Scientist: A phenylalanine in a loop of the target, a pyruvate/ketoisovalerate oxidoreductase catalytic domain-containing protein from the PVC group, marks the site our nanobody faces.

The target sequence is: MKTQMVNVKIAGLGGMGVLTATRILAEVFFRRGLDVKKAEVHGMSQRGGSVCSDVRAGEKVFSPMIPAGGTDFLVLFQDDQLPLYEADCSPRTVILRASTLDQSALANKRALNSAMIGMLSREFADVPAEDWRAVIRDTFPAKLLDANLSAFELGRSHAR

The starting nanobody is: QVQLQESGGGLVQAGGSLRLSCAASGTILRNNAVGWYRQAPGKERELVAGIIFLGITEYADSVKGRFTISRDNAKNTVYLQMNSLKPEDTAVYYCAVDTSETRYFTLDQDYWGQGTQVTVSS

Co-folded model of the target and the binder:
Amino acid sequence: MKTQMVNVKIAGLGGMGVLTATRILAEVFFRRGLDVKKAEVHGMSQRGGSVCSDVRAGEKVFSPMIPAGGTDFLVLFQDDQLPLYEADCSPRTVILRASTLDQSALANKRALNSAMIGMLSREFADVPAEDWRAVIRDTFPAKLLDANLSAFELGRSHAR
Amino acid sequence: QVQLQESGGGLVQAGGSLRLSCAASGTILRNNAVGWYRQAPGKERELVAGIIFLGITEYADSVKGRFTISRDNAKNTVYLQMNSLKPEDTAVYYCAVDTSETRYFTLDQDYWGQGTQVTVSS
């Protein structure tokens, strides 16, 4: 029997750390032994243009593209980007929004991506928090670790 | 053959707590979607809570914030922690396993336990 597949869409604007968040998520799933495919979809908009990235993970993933209505989790860095992806979502899609986080509590505003990963990490109860922290430590240089680890904890402690 | 065994049911006063367990042989519970369902007399069976791979969970609106589904993969056991119980939670509770890729938490599950009675008195 095949294991199930999870489809995560991470979306925002250029410069918000969407692609770094995507890399962290994919690496966490990869280290757990899952087959992982990524697809980056850039908007044609000019100013800090729209950025969207799909992560699919499971026992075997044949296509990097999430089918219409197939998004399980939408990680949304910027609320005004939501309409671009409504066809990719269903009523069952869990939408995690940066706007719900107390961003003033971030030690470094550039660590918002780690906070969003923290928020998302709560959705995967079988994945220990230590697995996420390990990838964060491997992703950021030493001078940025405290800020990104604390951002991760802020997001993971966020009440939902 | 696959056998699911629920336990932990009983009689409890409103506001109380119970923890249901679902045990199975092998790895059926950790490799598949597992749901807790309930059926009150004269009512249709309904999903209460579900857990799939990676520990992703789903809850009926009527139990959100009060019930928690969890899985202990080492013990091949799935739990339903039921807090703040109400008389309307009275039902037979069943665990069920969906081994298909397409039938998450429908009433068409591949395996069902025999059920455990939960009675919440006022």
């Amino acid at each position: 029997m095949k294991t199930q597949m999870v489809n995560v869409k991470i979306a925002g604007l250029g410069g918000m750390g969407v692609l770094t968040a995507t890399r962290i998520l994919a690496e966490v799933f990869f280290r757990r032994g899952l087959d992982v495919k990524k697809a980056e979809v850039h908007g044609m908009s000019q100013r800090g243009g729209s950025v969207c990235s799909d992560v699919r993970a499971g026992e075997k993933v044949f296509s990097p593209m999430i089918p219409a209505g197939g998004t399980d989790f939408l990680v949304l860095f910027q609320d005004d980007q939501l309409p671009l992806y409504e066809a990719d979502c269903s009523p069952r899609t869990v939408i995690l929004r940066a706007s719900t986080l107390d961003q003033s509590a971030l030690a470094n505003k550039r660590a918002l991506n780690s906070a969003m990963i923290g928020m998302l990490s709560r959705e995967f109860a079988d994945v220990p928090a230590e697995d996420w922290r390990a990838v964060i430590r491997d992703t950021f240089p030493a001078k940025l670790l405290d800020a990104n680890l604390s951002a991760f904890e802020l997001g993971r402690s966020h009440a939902r | 053959q696959v056998q699911l065994q629920e336990s932990g049911g009983g009689l409890v006063q409103a506001g109380g707590s119970l923890r249901l367990s679902c045990a199975a042989s092998g790895t059926i519970l950790r490799n598949n979607a597992v749901g807790w369902y309930r059926q009150a007399p004269g009512k249709e069976r309904e999903l209460v809570a579900g857990i799939i791979f990676l520990g992703i969970t789903e809850y009926a609106d009527s139990v959100k914030g009060r019930f928690t589904i969890s899985r202990d993969n080492a013990k091949n056991t799935v739990y339903l922690q039921m807090n703040s119980l109400k008389p309307e939670d009275t039902a037979v509770y069943y665990c069920a396993v969906d081994t298909s890729e397409t039938r998450y938490f429908t009433l068409d599950q591949d395996y069902w336990g025999q059920g455990t009675q939960v009675t919440v008195s006022s």

Numbering runs sequentially along each chain, with no antibody scheme. How do they meet?

Colleague: The structures are models, so every effect on binding is a prediction. That phenylalanine is target Phe124, and the binder's CDR2 loop rests Leu54 and Ile56 against it. Binder Phe53 lies along target Gln4, Met5 and Val6, while framework Arg71 forms a salt bridge with target Asp126. This design is our baseline until a mutant betters it.

Scientist: What happens with isoleucine 52 to arginine in CDR2, plus glutamate 101 to tyrosine in CDR3?

Colleague: That mutant is predicted to bind worse. In the baseline, Ile52 touches target Gln4 and Glu101 touches target Lys2. The mutant has no reliable placement, so its contacts are unknown and neither substitution can be singled out.

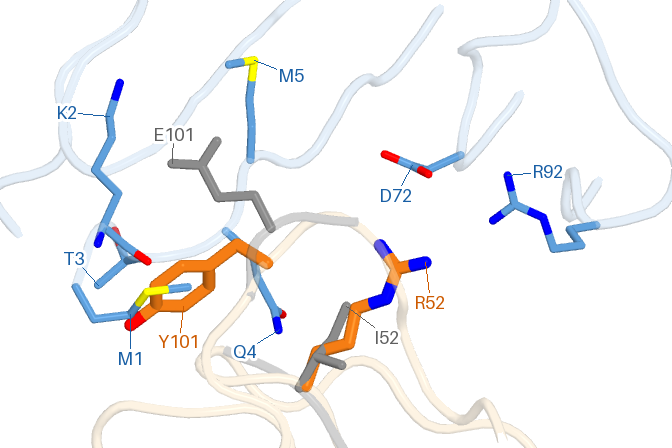
Substitutions to Arg52 and Tyr101 are overlaid on the baseline pose, with old side chains gray, new ones orange, and target residues, including Lys2, Gln4 and Asp72, blue. Each close-up shows one of several predicted models, with close polar atoms joined by dashes; a bond that most other predictions lack is treated as absent in the text.

Scientist: And leucine 54 to arginine?

Colleague: A predicted loss. Leu54 nestles among target Phe29, Leu34 and Phe124, and its backbone hydrogen-bonds to those of target Ala125 and Asp126. The mutant's position is uncertain, but such greasy surroundings probably suit a charge poorly.

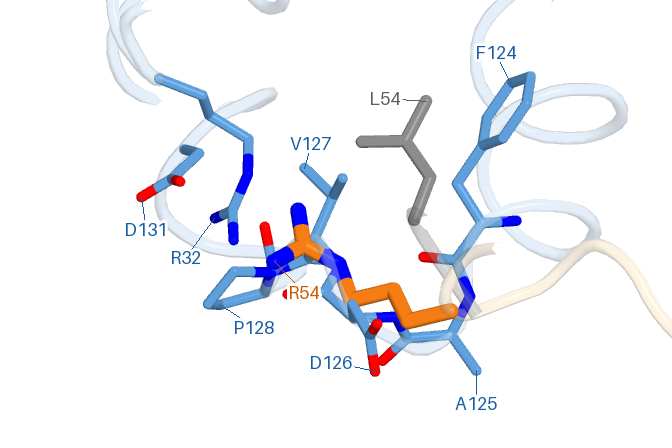
Leucine 54 to arginine is overlaid on the baseline pose near target Arg32, Phe124 and Asp126.

Scientist: What about isoleucine 52 to arginine with phenylalanine 105 to tryptophan, in CDR3?

Colleague: The pair is predicted to bind more weakly. It replaces the isoleucine touching target Gln4, whereas Phe105 has no consistent contact to lose. No dependable complex emerges to explain more.

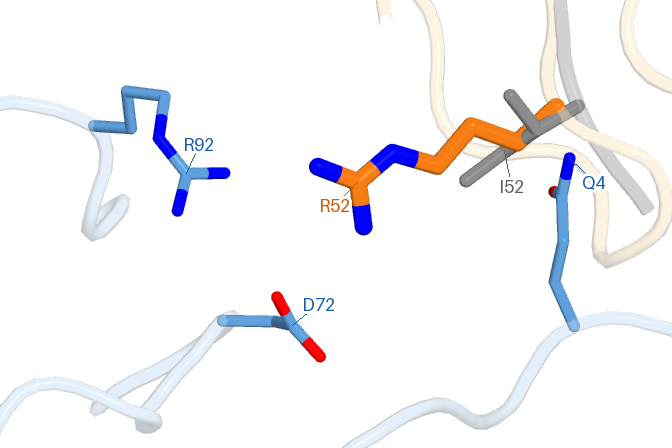
Isoleucine 52 to arginine is overlaid on the baseline pose near target Gln4, Asp72 and Arg92.

Scientist: How does glycine 55 to methionine fare, in CDR2?

Colleague: It is predicted to bind worse. Gly55 makes backbone hydrogen bonds with target Ala125 and Asp126. The mutant cannot be placed reliably, though a side chain may crowd that close approach or strain the loop.

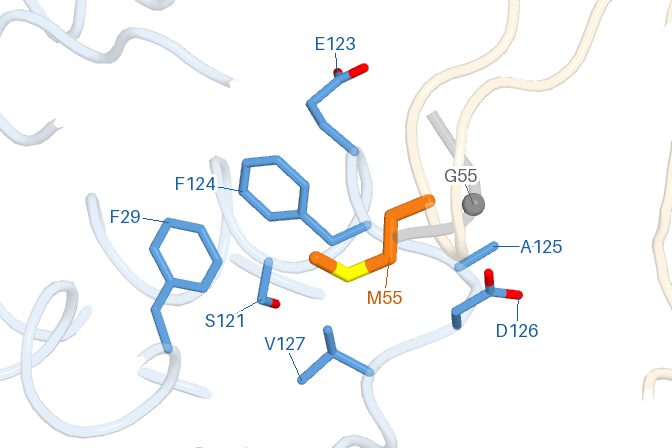
Glycine 55 to methionine is overlaid on the baseline pose beside target Phe124, Ala125 and Asp126.

Scientist: And isoleucine 52 to arginine alone?

Colleague: Also a predicted loss, so the starting design remains the baseline. A compact hydrophobic side chain against target Gln4 becomes long and charged, but without a trustworthy pose the cause stays open.

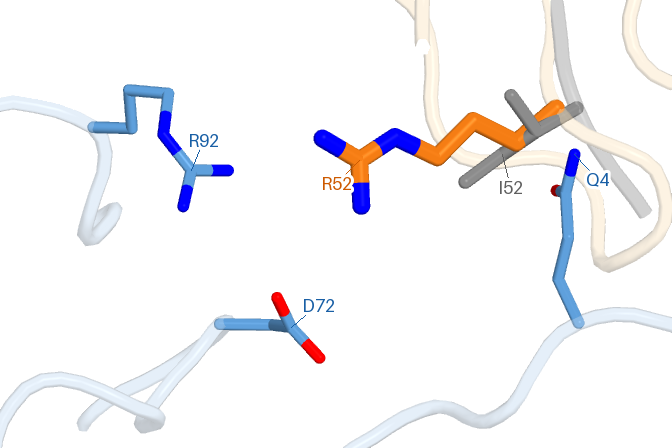
The substitution to Arg52 is superimposed on the baseline pose with target Gln4, Asp72 and Arg92.

Scientist: What comes of glutamate 58 to phenylalanine, in CDR2, together with glutamate 101 to tyrosine?

Colleague: A predicted gain, and both enter the baseline. Where Glu101 touches target Lys2, Tyr101 lies against target Thr3 and Gln4, perhaps offering that stretch a broader surface. Position 58 has no lasting contact before or after, yet the credit cannot be divided. In this new baseline, binder Ile52 rests on target Met1.

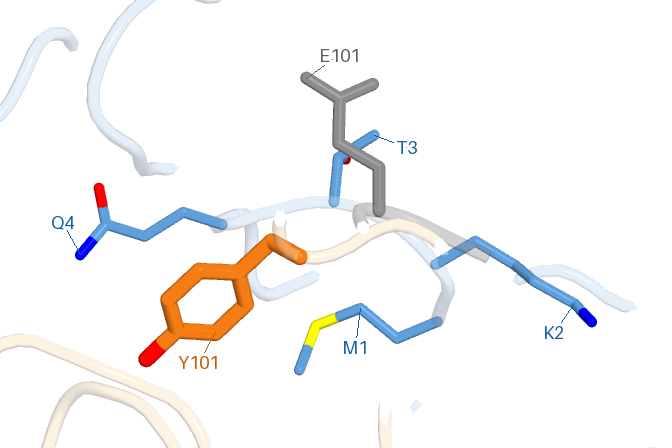
Glutamate 101 to tyrosine is shown beside target Met1, Lys2, Thr3 and Gln4.

Scientist: From there, what does phenylalanine 105 to tryptophan do?

Colleague: Predicted binding is about the same, so Phe105 stays. Neither ring steadily engages the target. Binder Asn31, in CDR1, picks up a backbone hydrogen bond to target Gln4, without evident benefit.

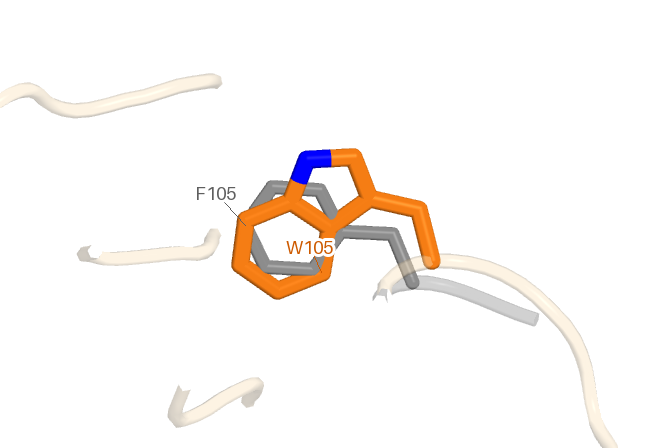
Phenylalanine 105 to tryptophan is shown with no target residue near enough to draw.

Scientist: What about phenylalanine 53 to methionine, in CDR2?

Colleague: This mutant is predicted to bind more weakly. Phe53 now spans target Gln4, Met5, Val6, Leu34 and Gly58. Methionine adds a backbone hydrogen bond to Gln4 but loses Val6 and Gly58, suggesting that a flexible chain covers this patch less well than a flat ring.

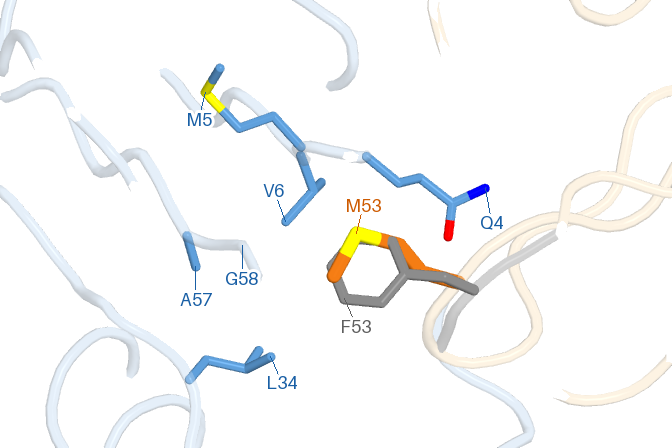
Phenylalanine 53 to methionine is shown among target Gln4, Met5, Val6, Leu34 and Gly58.

Scientist: And phenylalanine 53 to glutamine?

Colleague: A large predicted loss. No reliable pose remains, but a polar amide is plausibly a poor replacement for the ring against target Met5, Val6 and Leu34.

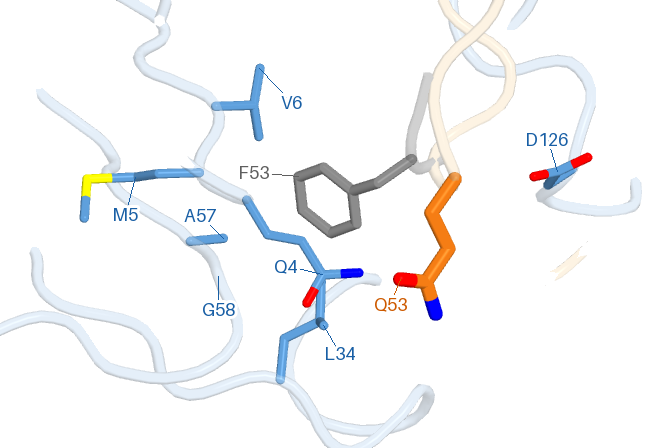
Phenylalanine 53 to glutamine is overlaid on the baseline pose near target Met5, Val6 and Leu34.

Scientist: Suppose phenylalanine 53 to valine comes with tyrosine 104 to aspartate, in CDR3?

Colleague: Together they are predicted to bind far worse. Valine may be too short to cover the ring's patch, and aspartate replaces a tyrosine that hydrogen-bonds to the backbone of target Met1. The mutant's placement is unresolved, and either substitution could be responsible.

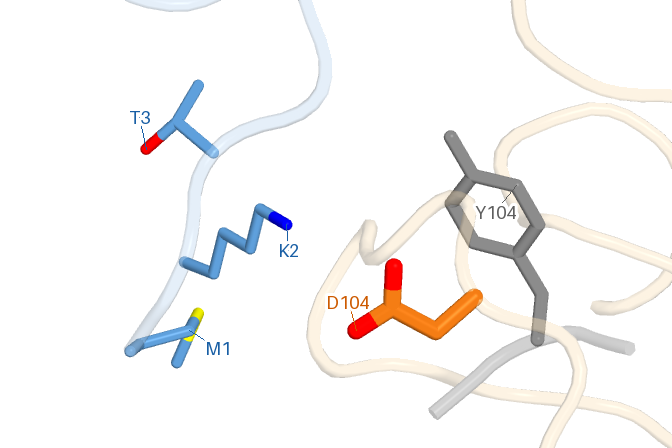
Tyrosine 104 to aspartate is shown with target Met1, Lys2 and Thr3.

Scientist: How about asparagine 31 to serine with glycine 55 to serine?

Colleague: The predicted loss is large. In the baseline, Asn31 only grazes target Gln4, while Gly55 makes a backbone hydrogen bond to target Asp126. Given the methionine result at 55, I suspect that position needs glycine, but a double mutant with no dependable pose cannot establish that.

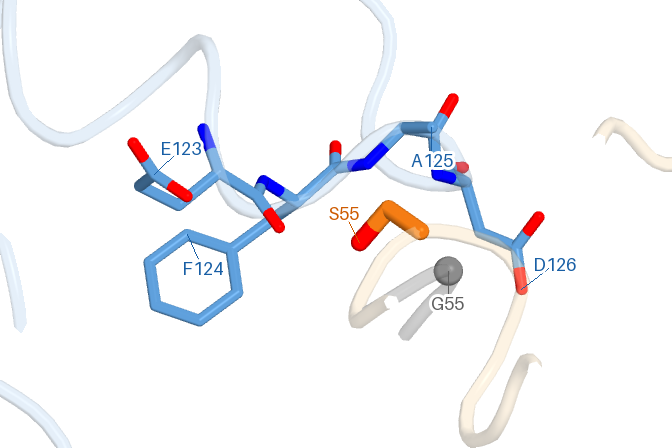
Glycine 55 to serine is overlaid on the baseline pose beside target Phe124, Ala125 and Asp126.

Scientist: What does isoleucine 52 to arginine do on the current baseline?

Colleague: It is predicted to bind far more tightly, and Arg52 joins the baseline. Ile52 merely leans on target Met1, whereas arginine's long, positive side chain forms a salt bridge with target Asp72 and a hydrogen bond to the backbone of target Met5. Binder Asn31 also gains a backbone hydrogen bond to target Gln4.

The same substitution is a predicted loss in the starting design, even alongside Tyr101. That double mutant differs from this one only at position 58, so Phe58 matters here despite showing no steady contact. Perhaps Glu58 diverts the arginine, or phenylalanine settles the loop; the contacts don't say.

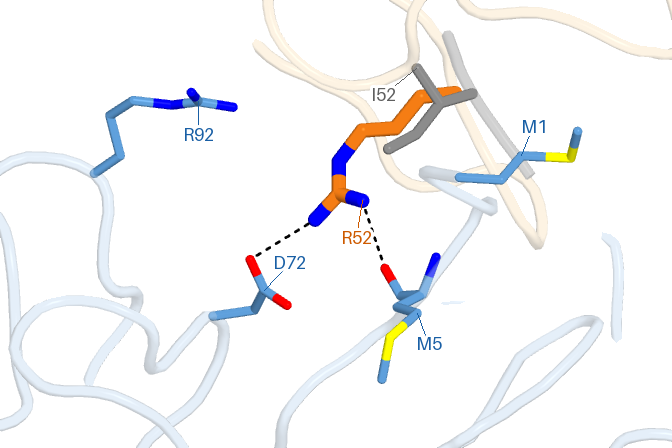
Isoleucine 52 to arginine is shown with target Met1, Met5, Asp72 and Arg92.

Scientist: And leucine 54 to proline with phenylalanine 105 to tyrosine?

Colleague: That mutant is predicted to bind much more weakly. Pro54 keeps the backbone hydrogen bonds and still touches target Phe29 and Phe124, but trades Leu34 for Val6. Tyr105 loses a glancing contact with target Arg92. The binder shifts, parting its Arg52 from target Met5, its Ile56 from target Val6 and its Thr102 from target Lys2. Proline's rigid ring may drive this, though its effect isn't isolated.

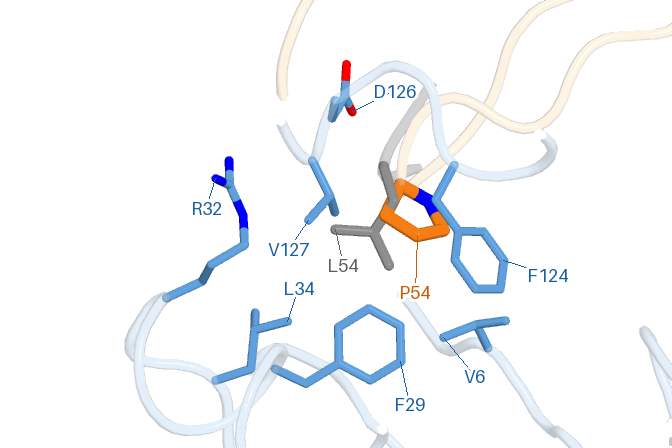
Leucine 54 to proline is shown among target Val6, Phe29, Leu34 and Phe124.

Scientist: What follows from arginine 52 to isoleucine plus tyrosine 101 to aspartate?

Colleague: A large predicted loss. The links to target Asp72 and Met5 vanish, and Ile52 just brushes target Gln4 and Asp126. Tyr101 lies along target Lys2, Thr3 and Gln4, whereas the shorter aspartate only skims Lys2 and Thr3. Binder Phe53 gains a backbone hydrogen bond to target Gln4, but Asn31 loses its own, and Thr102 leaves target Lys2. Removing arginine probably explains much of this, leaving aspartate's share uncertain.

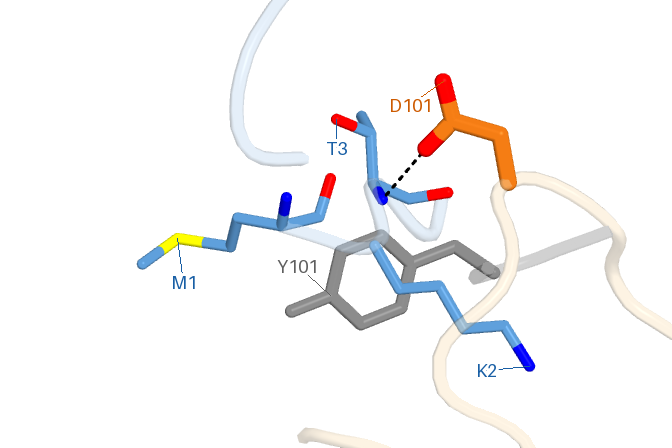
Tyrosine 101 to aspartate is shown near target Met1, Lys2 and Thr3, with the baseline overlaid on the mutant's pose.

Scientist: And leucine 54 to histidine?

Colleague: It is predicted to bind far worse. The mutant has no credible placement, but a polar, rigid ring presumably fits among target Phe29, Leu34 and Phe124 less well than leucine does.

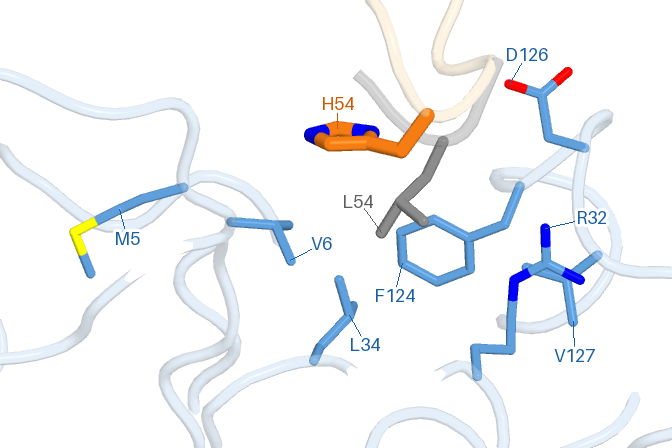
Leucine 54 to histidine is overlaid on the baseline pose near target Leu34, Phe124 and Asp126.

Scientist: Which design comes out best overall?

Colleague: The one combining isoleucine 52 to arginine, glutamate 58 to phenylalanine and glutamate 101 to tyrosine. It is predicted to bind far better than the start, with moderate confidence in the modeled interface.

Its sequence is: QVQLQESGGGLVQAGGSLRLSCAASGTILRNNAVGWYRQAPGKERELVAGIRFLGITFYADSVKGRFTISRDNAKNTVYLQMNSLKPEDTAVYYCAVDTSYTRYFTLDQDYWGQGTQVTVSS

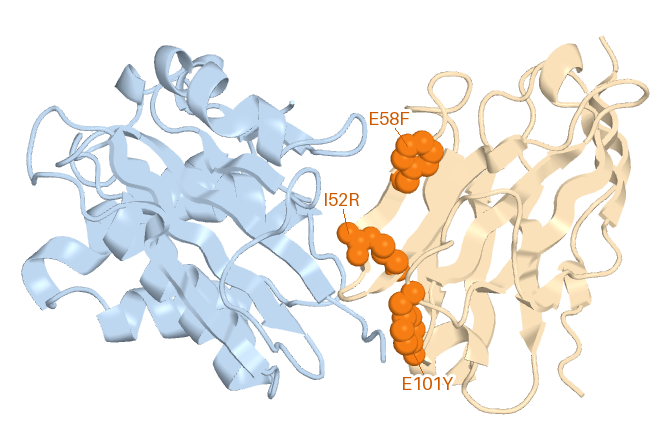
The whole final complex shows the target in pale blue and the binder in pale orange, with Arg52, Phe58 and Tyr101 as orange spheres.

Scientist: So what does this target want from a binder?

Colleague: The predictions favor an interface carried by CDR2: an aromatic ring at 53 over target Met5, Val6 and Leu34, leucine at 54 against target Phe29 and Phe124, and glycine at 55 beside target Asp126. They favor arginine at 52 reaching target Asp72, but only in the background containing Phe58 and Tyr101, whose tyrosine lies along the target's N-terminal stretch. Binder Ile56 and Arg71 supply hydrophobic contact and a salt bridge, though no mutant tests them, and enlarging the ring at 105 offers nothing evident. The predictions argue against smaller or polar side chains at 53, charged or polar ones at 54, probably proline there too, and adding a side chain at 55.